# Fitting a helical minibinder to cystathionine beta-synthase

How does a pair of helices get a grip on a surface made mostly of loops? That was the chemical problem at this site on cystathionine beta-synthase. It offered exposed backbone, several acidic side chains and a few aromatic rings, and any polar group reaching for it had to give up water to get there.

The target sequence: MIINNILEAVGNTPIVRLNHVGSKLDCELYAKCEYFNAGGSVKDRIGLNMIEKAEASGRIKPGDTLIEPTSGNTGIGMALTAAVKGYRMIITMPEKMSHEKAVVLEALGAEVVRTPTEAAWDDPKSHIGIAKKLNAEIPNSHILDQYENSANPDAHYENTAQEIINDLPDVDMIVAGVGTGGTISGIAKRMKEHNPNIQIIGVDPHGSILGGGDEIYPYQVEGIGYDFFPDVLDNSLIDQYIKSGDKDSFLMARRLIKEEGLLCGGSSGTAVWAATQAAKNLGKGQKCLVILPDSIRNYLTKFVDDKWMKAQGFMD

The starting binder, 65 residues long: DAAERRRELREELRRAEKQLRKYQRRLRDASGSGDGDERAKIRKKYRKLYKQYNKALKEFQKENQ

Here is the predicted structure of the unmutated complex.
């Protein structure tokens, strides 16, 4: 197969049966491996779709500056697209995000601006506040804004969910970690049209407010949770939330790697851990699908490293 | 009758969601202005709407299971 450029390799990710993790469940457990996308995450879909929709509407053209506040993966997806299409890319991201994400962004030609992790979403010094400041200062610059842009959930409604329908039409439950909410919301909307009885389970870390709760505090798992509600999140489509912790997430991610050969990131462990809880109510012949958002690549010096895990108190 | 209750709770959640997002957008627009008093007023209203939204969310999800 010959493609015209690497953007044509975004999407059409495999679903893999989990044969060891969840062996105590009565149901079948499956993983949709979004780290197979060209940039290594589910966010490649929205990075592509947000830019293509903005081009199609005449809002942007090659040579313009794109600015995006992000936890990293959306930045990589947008920066990958920008490198192919000829845009200047600026990413604002919290300091807590992995060094590896910043290295990949810079290799793609993006400019990375790190912001205080402790800054609240409405603080002028947050990644969102700094992105707005840069947008005001830089002529011909645009924030496509994964938090509000309908091209985020639409990529999943139109494509990700259609892939699930094609590959696993009888799925009973889908579990996904919640970042912007675009992935789970877009999938949920399309899948509920396909099967009104499907159960959609959101996973939200302790210290985040997306699935409820009043306490905001730091956690180590990347790519999920926020201290505000993104516009693209539709909680009316999410049937249940499970709150997650770092230790359970990282231990499960290590099991996925060692026992299933799935070279995934920490939030994949989060989602699978939550699925082993939610799917206890499913019986023989029923099917649960878990979204695995990103690759091990971003975390080689973190949860993959035994020394890091011991230093954090996540293993003995 | 459980289906009617769930439908009512979904509508309440969607209404609370709309109000919350309206004020969240206003707060976000104000974050770059430097007007601390206006930001504080919007944040206070946002926190009140968040509490209403959080309650509606919990009731909706409790009714689902």
């Amino acid at each position: 197969m010959i493609i015209n450029n690497i953007l044509e390799a975004v999407g059409n990710t495999p679903i893999v049966r989990l044969n060891h993790v969840g062996s105590k469940l009565d149901c079948e457990l499956y993983a949709k491996c979004e780290y197979f996308n060209a940039g290594g995450s589910v966010k490649d879909r929205i990075g592509l779709n947000m830019i293509e929709k903005a081009e199609a509407s005449g809002r942007i053209k090659p040579g313009d500056t794109l600015i995006e506040p992000t936890s990293g993966n959306t930045g990589i997806g947008m920066a990958l697209t920008a490198a192919v299409k000829g845009y200047r890319m600026i990413i604002t991201m919290p300091e807590k995000m992995s060094h590896e994400k910043a290295v990949v962004l810079e290799a793609l030609g993006a400019e990375v601006v790190r912001t205080p992790t402790e800054a609240a979403w409405d603080d002028p010094k947050s990644h969102i506040g700094i992105a707005k400041k840069l947008n005001a200062e830089i002529p011909n610059s645009h924030i496509l804004d994964q938090y509000e842009n309908s091209a985020n959930p639409d990529a999943h409604y139109e494509n990700t969910a259609q892939e699930i329908i094609n590959d696993l039409p009888d799925v009973d439950m889908i579990v996904a970690g919640v970042g912007t909410g675009g992935t789970i919301s877009g999938i949920a909307k399309r899948m509920k049209e396909h099967n009104p009885n499907i159960q959609i389970i959101g996973v939200d870390p302790h210290g985040s407010i997306l699935g409820g709760g009043d306490e905001i505090y730091p956690y180590q798992v990347e790519g999920i949770g926020y201290d505000f509600f993104p516009d693209v999140l539709d909680n009316s489509l999410i049937d249940q939330y499970i709150k997650s912790g770092d230790k359970d997430s990282f231990l499960m991610a290590r099991r996925l790697i060692k026992e299933e050969g799935l070279l995934c990131g920490g939030s994949s462990g989060t989602a699978v851990w939550a699925a082993t809880q939610a799917a206890k109510n499913l019986g023989k012949g029923q099917k649960c699908l878990v979204i695995l958002p990103d690759s091990i690549r971003n975390y080689l010096t973190k949860f993959v490293d035994d020394k890091w895990m011991k230093a954090q108190g996540f293993m003995d | 009758d459980a289906a009617e209750r769930r439908r009512e709770l979904r509508e309440e959640l969607r209404r609370a969601e709309k109000q919350l997002r309206k004020y969240q957008r206003r707060l976000r627009d104000a974050s770059g202005s430097g007007d601390g008093d206006e930001r504080a007023k919007i944040r206070k209203k946002y926190r009140k709407l968040y509490k209403q939204y959080n309650k509606a969310l919990k009731e909706f999800q409790k009714e689902n299971q």

Every structure and binding outcome here came from computation, and none was measured.

At the start, the binder's first helix ran past target Trp121, Phe229, Asp231 and Ser236. Its second helix lay along the target's loop from Ile209 to Gly213 and reached toward Tyr241. Each mutant was made from the working design, the best so far, and compared with it.

## 1. L13Q

We began in the first helix, where binder Leu13 only grazed target Asn235 and Ser236, and changed it to glutamine. Predicted binding was about the same. Gln13 just brushed Asn235, suggesting that this peripheral spot could accept a flexible polar chain. The starting sequence remained the working design.

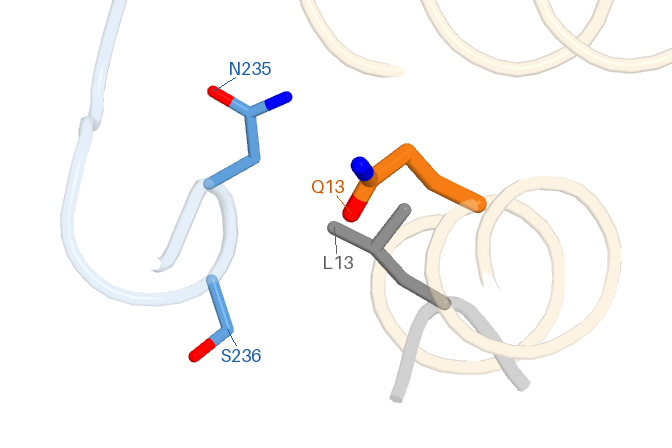
L13Q near target Asn235 and Ser236, with the old side chain gray, the new one orange and target residues blue. In every panel, a dashed line is a polar contact in that particular model; some don't hold up in repeat predictions, and the text doesn't count them.

## 2. L57I

In the second helix, Leu57 rested against target Gly211 and Asn235. With isoleucine there, the modelled interface neither improved nor deteriorated. Ile57 kept Gly211 and traded Asn235 for Tyr241, so either hydrophobic shape apparently served. Leucine stayed.

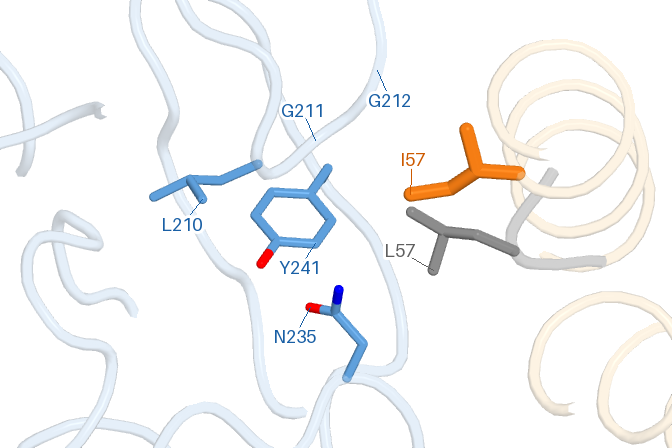
L57I with target Gly211, Asn235 and Tyr241.

## 3. N54Q

Binder Asn54, which lay against target Gly212, was lengthened to glutamine. This made little difference to predicted binding and was not kept. Gln54 hydrogen-bonded to the Gly213 backbone, and binder Glu17 to the Asn235 backbone. Such bonds may do little more than replace those made with water.

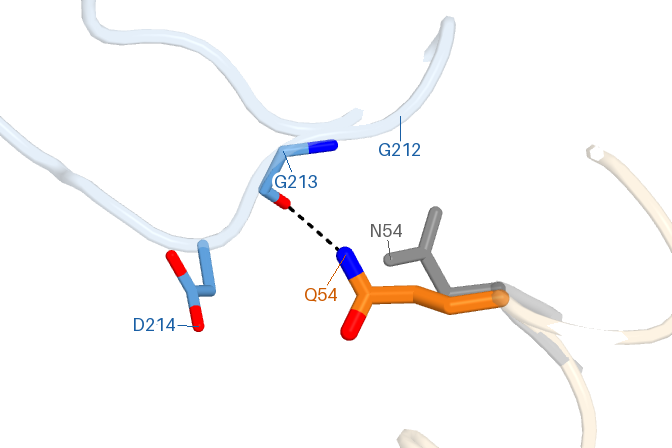
N54Q beside target Gly212, Gly213 and Asp214.

## 4. R21K

Arg21, in the first helix, leaned on target Asp231, formed a salt bridge with it, and hydrogen-bonded to the backbone of Pro230, Asp231 and Leu233. We changed it to lysine. Predicted binding was much stronger, and this mutant became the working design.

Lys21 kept the backbone bonds to Asp231 and Leu233 and lay against Phe229 and Asp231. Notice that the salt bridge and the Pro230 bond were gone. A compact ammonium group may suit this cluster of backbone carbonyls better than arginine's broad, flat guanidinium. Binder Glu17 also bonded to the Asn235 backbone, but that had brought no gain in the previous mutant.

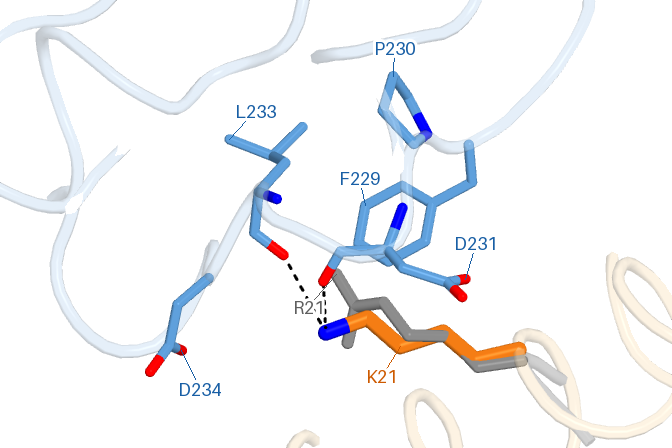
R21K with target Phe229, Pro230, Asp231 and Leu233.

## 5. L13V

In the new working design, Leu13 sat against target Ser236. Shortening it to valine left predicted binding essentially unchanged. Val13 still reached Ser236, so leucine's extra length seemed dispensable, as did the contact between binder Tyr46 and target Trp121, which disappeared. We kept leucine.

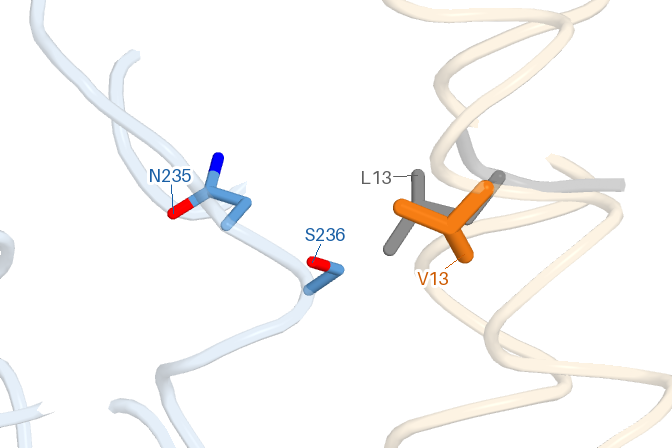
L13V near target Asn235 and Ser236.

## 6. L13N

Next, the same leucine beside Ser236 became asparagine. The modelled interface deteriorated, and the change was dropped. Asn13 left Ser236 and scarcely reached Asn235, while binder Arg28 lost a salt bridge to target Asp145. Since glutamine had been tolerated, polarity alone was an unlikely cause. Asparagine holds its amide close to the backbone and is a poor helix former, and either feature could have mattered.

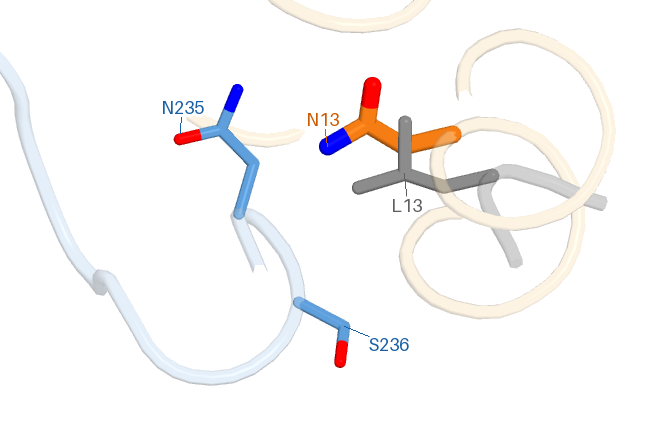
L13N near target Asn235 and Ser236.

## 7. R14K

Its neighbor Arg14 touched target Ser236 and hydrogen-bonded to it. Lysine here was predicted to bind about equally well. Lys14 kept the touch without the hydrogen bond, which implied that the bond contributed little. Arginine remained.

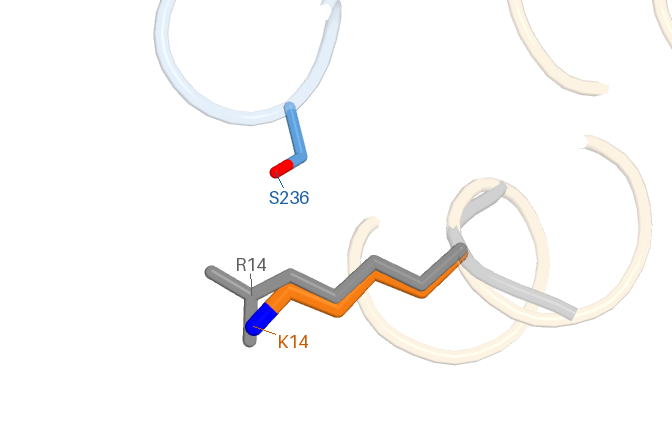
R14K beside target Ser236.

## 8. R43K

We made the same swap in the second helix, where Arg43 formed a salt bridge with target Asp122. Predicted binding held steady. Lys43 made the same bridge, so either positive group seemed adequate, and the working design stood.

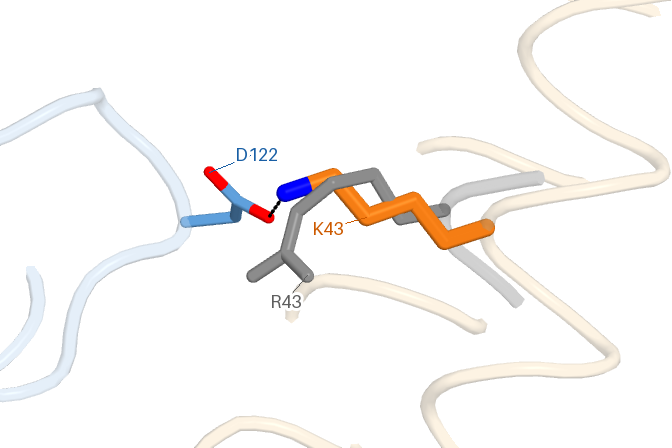
R43K with target Asp122.

## 9. R39V

A turn away, binder Arg39 rested against target Pro124 and was replaced by valine. The modelled interface was no better and no worse. Val39 had no lasting contact with the target, suggesting that little depended on reaching Pro124. The change was not carried forward.

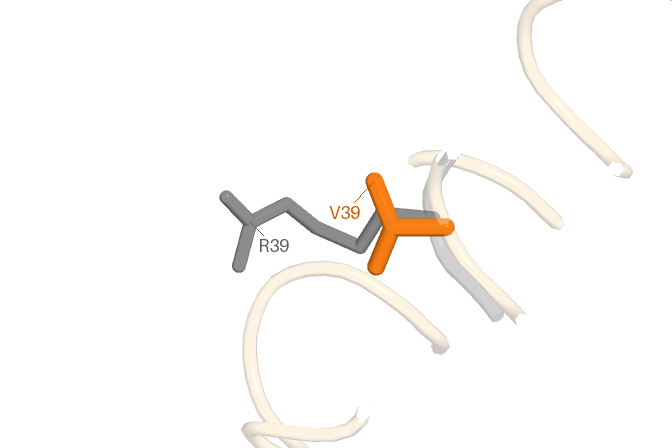
R39V, with the old binder overlaid on the new pose and no target residue close enough to draw.

## 10. L13H

Back at Leu13, against target Ser236, we tried histidine. This was predicted to impair binding severely, and leucine stayed. His13 lay against Asn235 instead, while binder Leu57 lost Asn235 and binder Asn54 lost a hydrogen bond to the Gly213 backbone. A rigid polar ring may have crowded a space that leucine, valine and flexible glutamine could fit, though the contacts did not fully explain so large a loss.

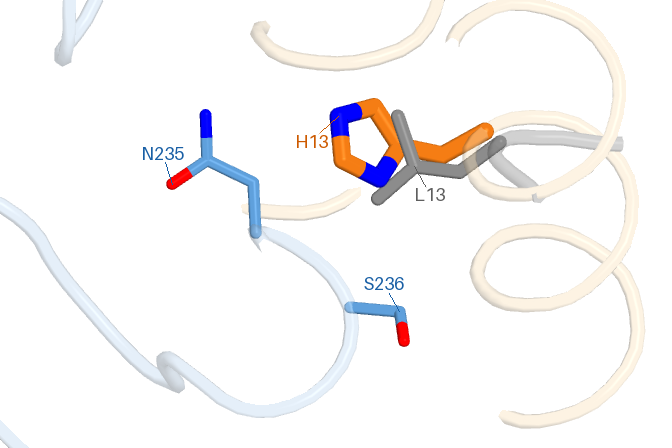
L13H near target Asn235 and Ser236.

## 11. Y53F

Tyr53, in the second helix, lay against target Phe229 and hydrogen-bonded to Asn235. Changing it to phenylalanine removed only the hydroxyl. The modelled interface improved, and the working design now carried R21K/Y53F.

Phe53 nestled against both Phe229 and Asn235, and binder Glu17 gained a hydrogen bond to the Asn235 side chain. Plausibly, the hydroxyl had been costly to bury, and removing it freed Asn235 for another partner. Farther off, binder Arg39 exchanged target Pro124 for a salt bridge with Asp122.

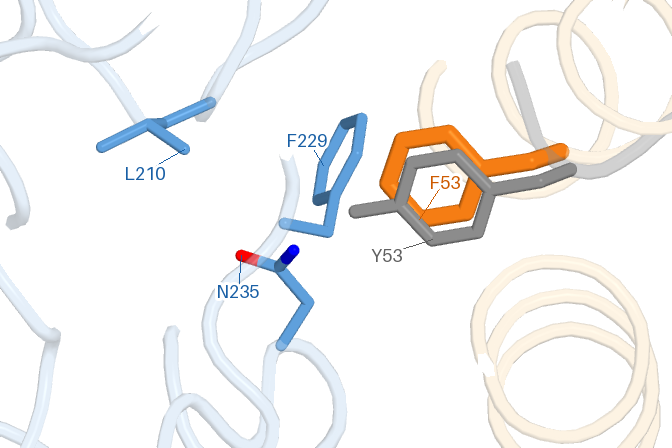
Y53F with target Leu210, Phe229 and Asn235.

## 12. R28F

Near the end of the first helix, Arg28 lay against target Trp121 and formed a salt bridge with Glu148. Phenylalanine in its place had no clear effect on predicted binding. Phe28 touched Trp121, Ile128 and Lys132, and binder Arg25 picked up the bridge to Glu148, which may have compensated. We kept arginine.

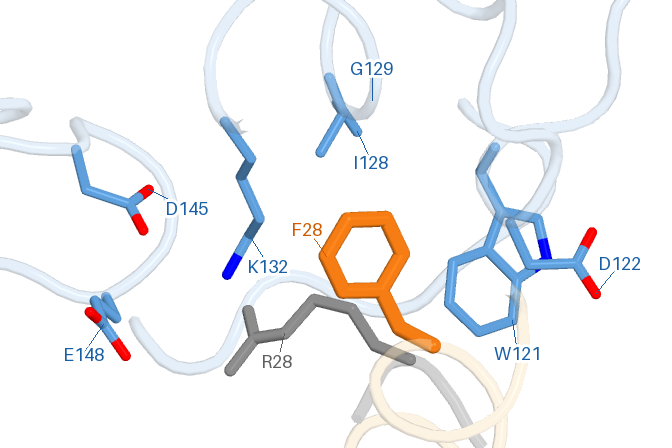
R28F among target Trp121, Ile128, Lys132 and Glu148.

## 13. K21Q

Binder Lys21, touching target Asp231 and bonded to the Asp231 and Leu233 backbone, was changed to glutamine. Predicted binding was weaker, so lysine stayed. Gln21 still touched Asp231, but its backbone partners were now Pro230 and Leu233. A neutral amide probably suited this acidic, carbonyl-rich loop less well. Yet arginine had been charged too, so the preference seemed to involve both charge and shape.

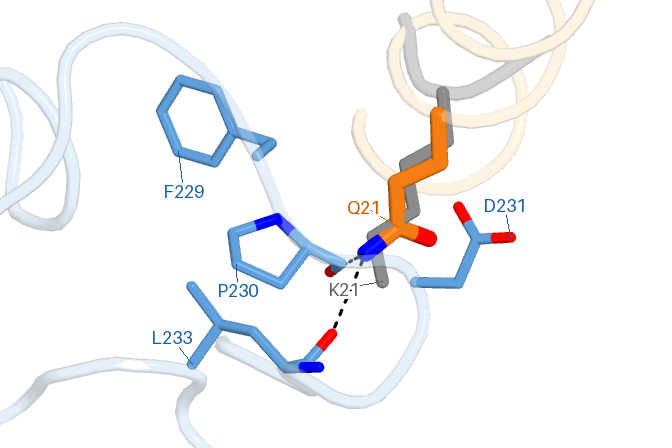
K21Q with target Pro230, Asp231 and Leu233.

## 14. L57P

Leu57, by now resting against target Gly211 and Tyr241, became proline. The modelled interface deteriorated sharply, and the mutant was discarded. Pro57 made no persistent target contact, binder Phe53 lost Asn235, and binder Gln61 lost its backbone hydrogen bond with Gln240. Unlike isoleucine, proline lacks a backbone NH, and it probably distorted the helix as well as removing hydrophobic contact.

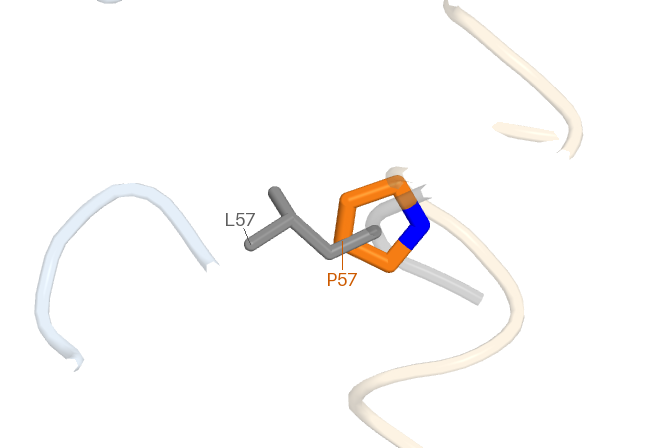
L57P, with the old binder overlaid on the new pose and no target residue near enough to show.

## 15. N54Q

We revisited glutamine at binder position 54, where asparagine now hydrogen-bonded to the target's Gly213 backbone. Predicted binding stayed level. Gln54 kept that bond and added one to Asp214, presumably too exposed to water to count for much. Asparagine remained.

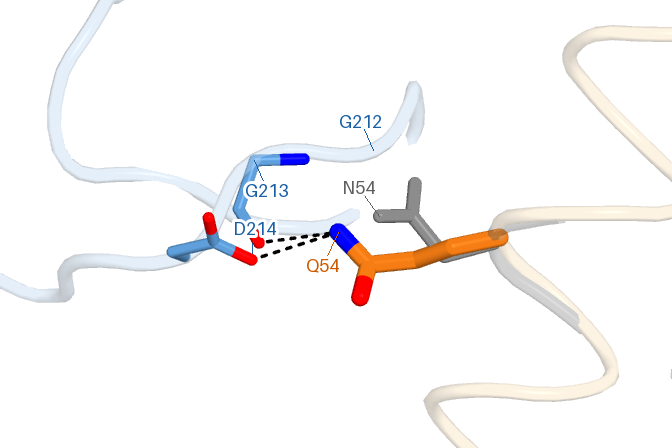
N54Q with target Gly213 and Asp214.

## 16. Q24R

Gln24, in the first helix, sat among target Trp121, Phe228 and Phe229 and hydrogen-bonded to the Phe229 backbone. Arginine here was predicted to impair binding and was not adopted. Arg24 formed salt bridges with Glu148 and Asp231, but it gave up Phe229 entirely, and binder Arg28 lost Trp121. The new charge pairs apparently could not repay the loss of a close fit among the rings.

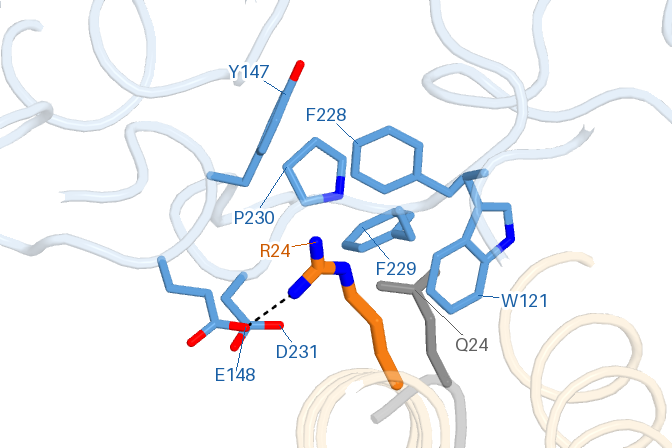
Q24R among target Trp121, Glu148, Phe228, Phe229 and Asp231.

## 17. R39Y

Binder Arg39, now in a salt bridge with target Asp122, was changed to tyrosine. The modelled interface fared about the same, so arginine stayed. Tyr39 hydrogen-bonded to Asp122 instead. Together with the valine result, this suggested that position 39 needed no charge.

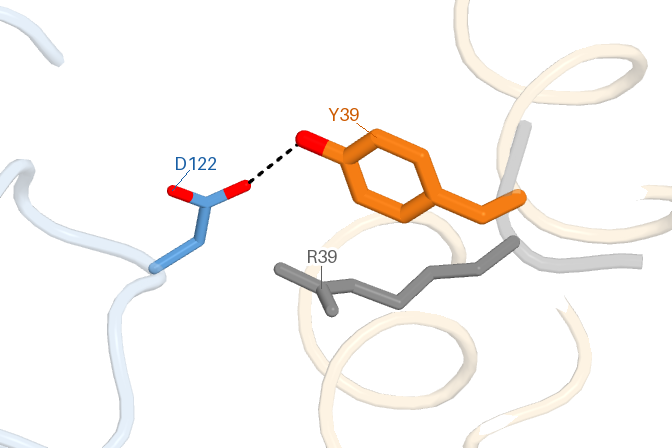
R39Y beside target Asp122.

## What the target asked for

The best design overall was R21K/Y53F, with much stronger predicted binding than the start and a confidently modelled interface.

Its sequence: DAAERRRELREELRRAEKQLKKYQRRLRDASGSGDGDERAKIRKKYRKLYKQFNKALKEFQKENQ

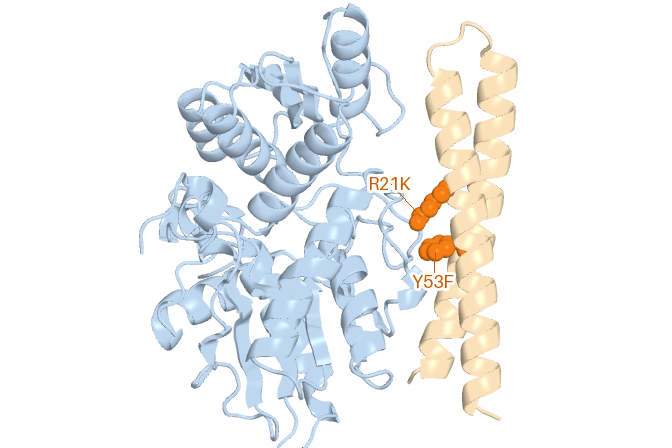
The whole final complex, with the target pale blue, the binder pale orange and side chains that differ from the start as orange spheres.

So what should we take away? The predictions favored a close fit around target Phe229 and the loop that follows it. On the binder, that meant lysine at 21 for the Asp231 and Leu233 backbone, glutamine at 24 among the aromatic rings, phenylalanine at 53 against Phe229 and Asn235, and leucine or isoleucine at 57 near Gly211 and Tyr241. Binder Glu17 and Leu20 also contacted this region, and Tyr50 and Gln61 extended the interface, but none of these was varied.

Binder positions 14, 28, 39, 43 and 54 accepted the alternatives tried with no predicted gain, and position 13 accepted valine or glutamine in place of leucine. The predictions argued against asparagine and especially histidine at 13, proline at 57, and arginine at 21 or 24. On this acidic surface, they favored side chains that fitted the loop's backbone and rings over those that simply added salt bridges.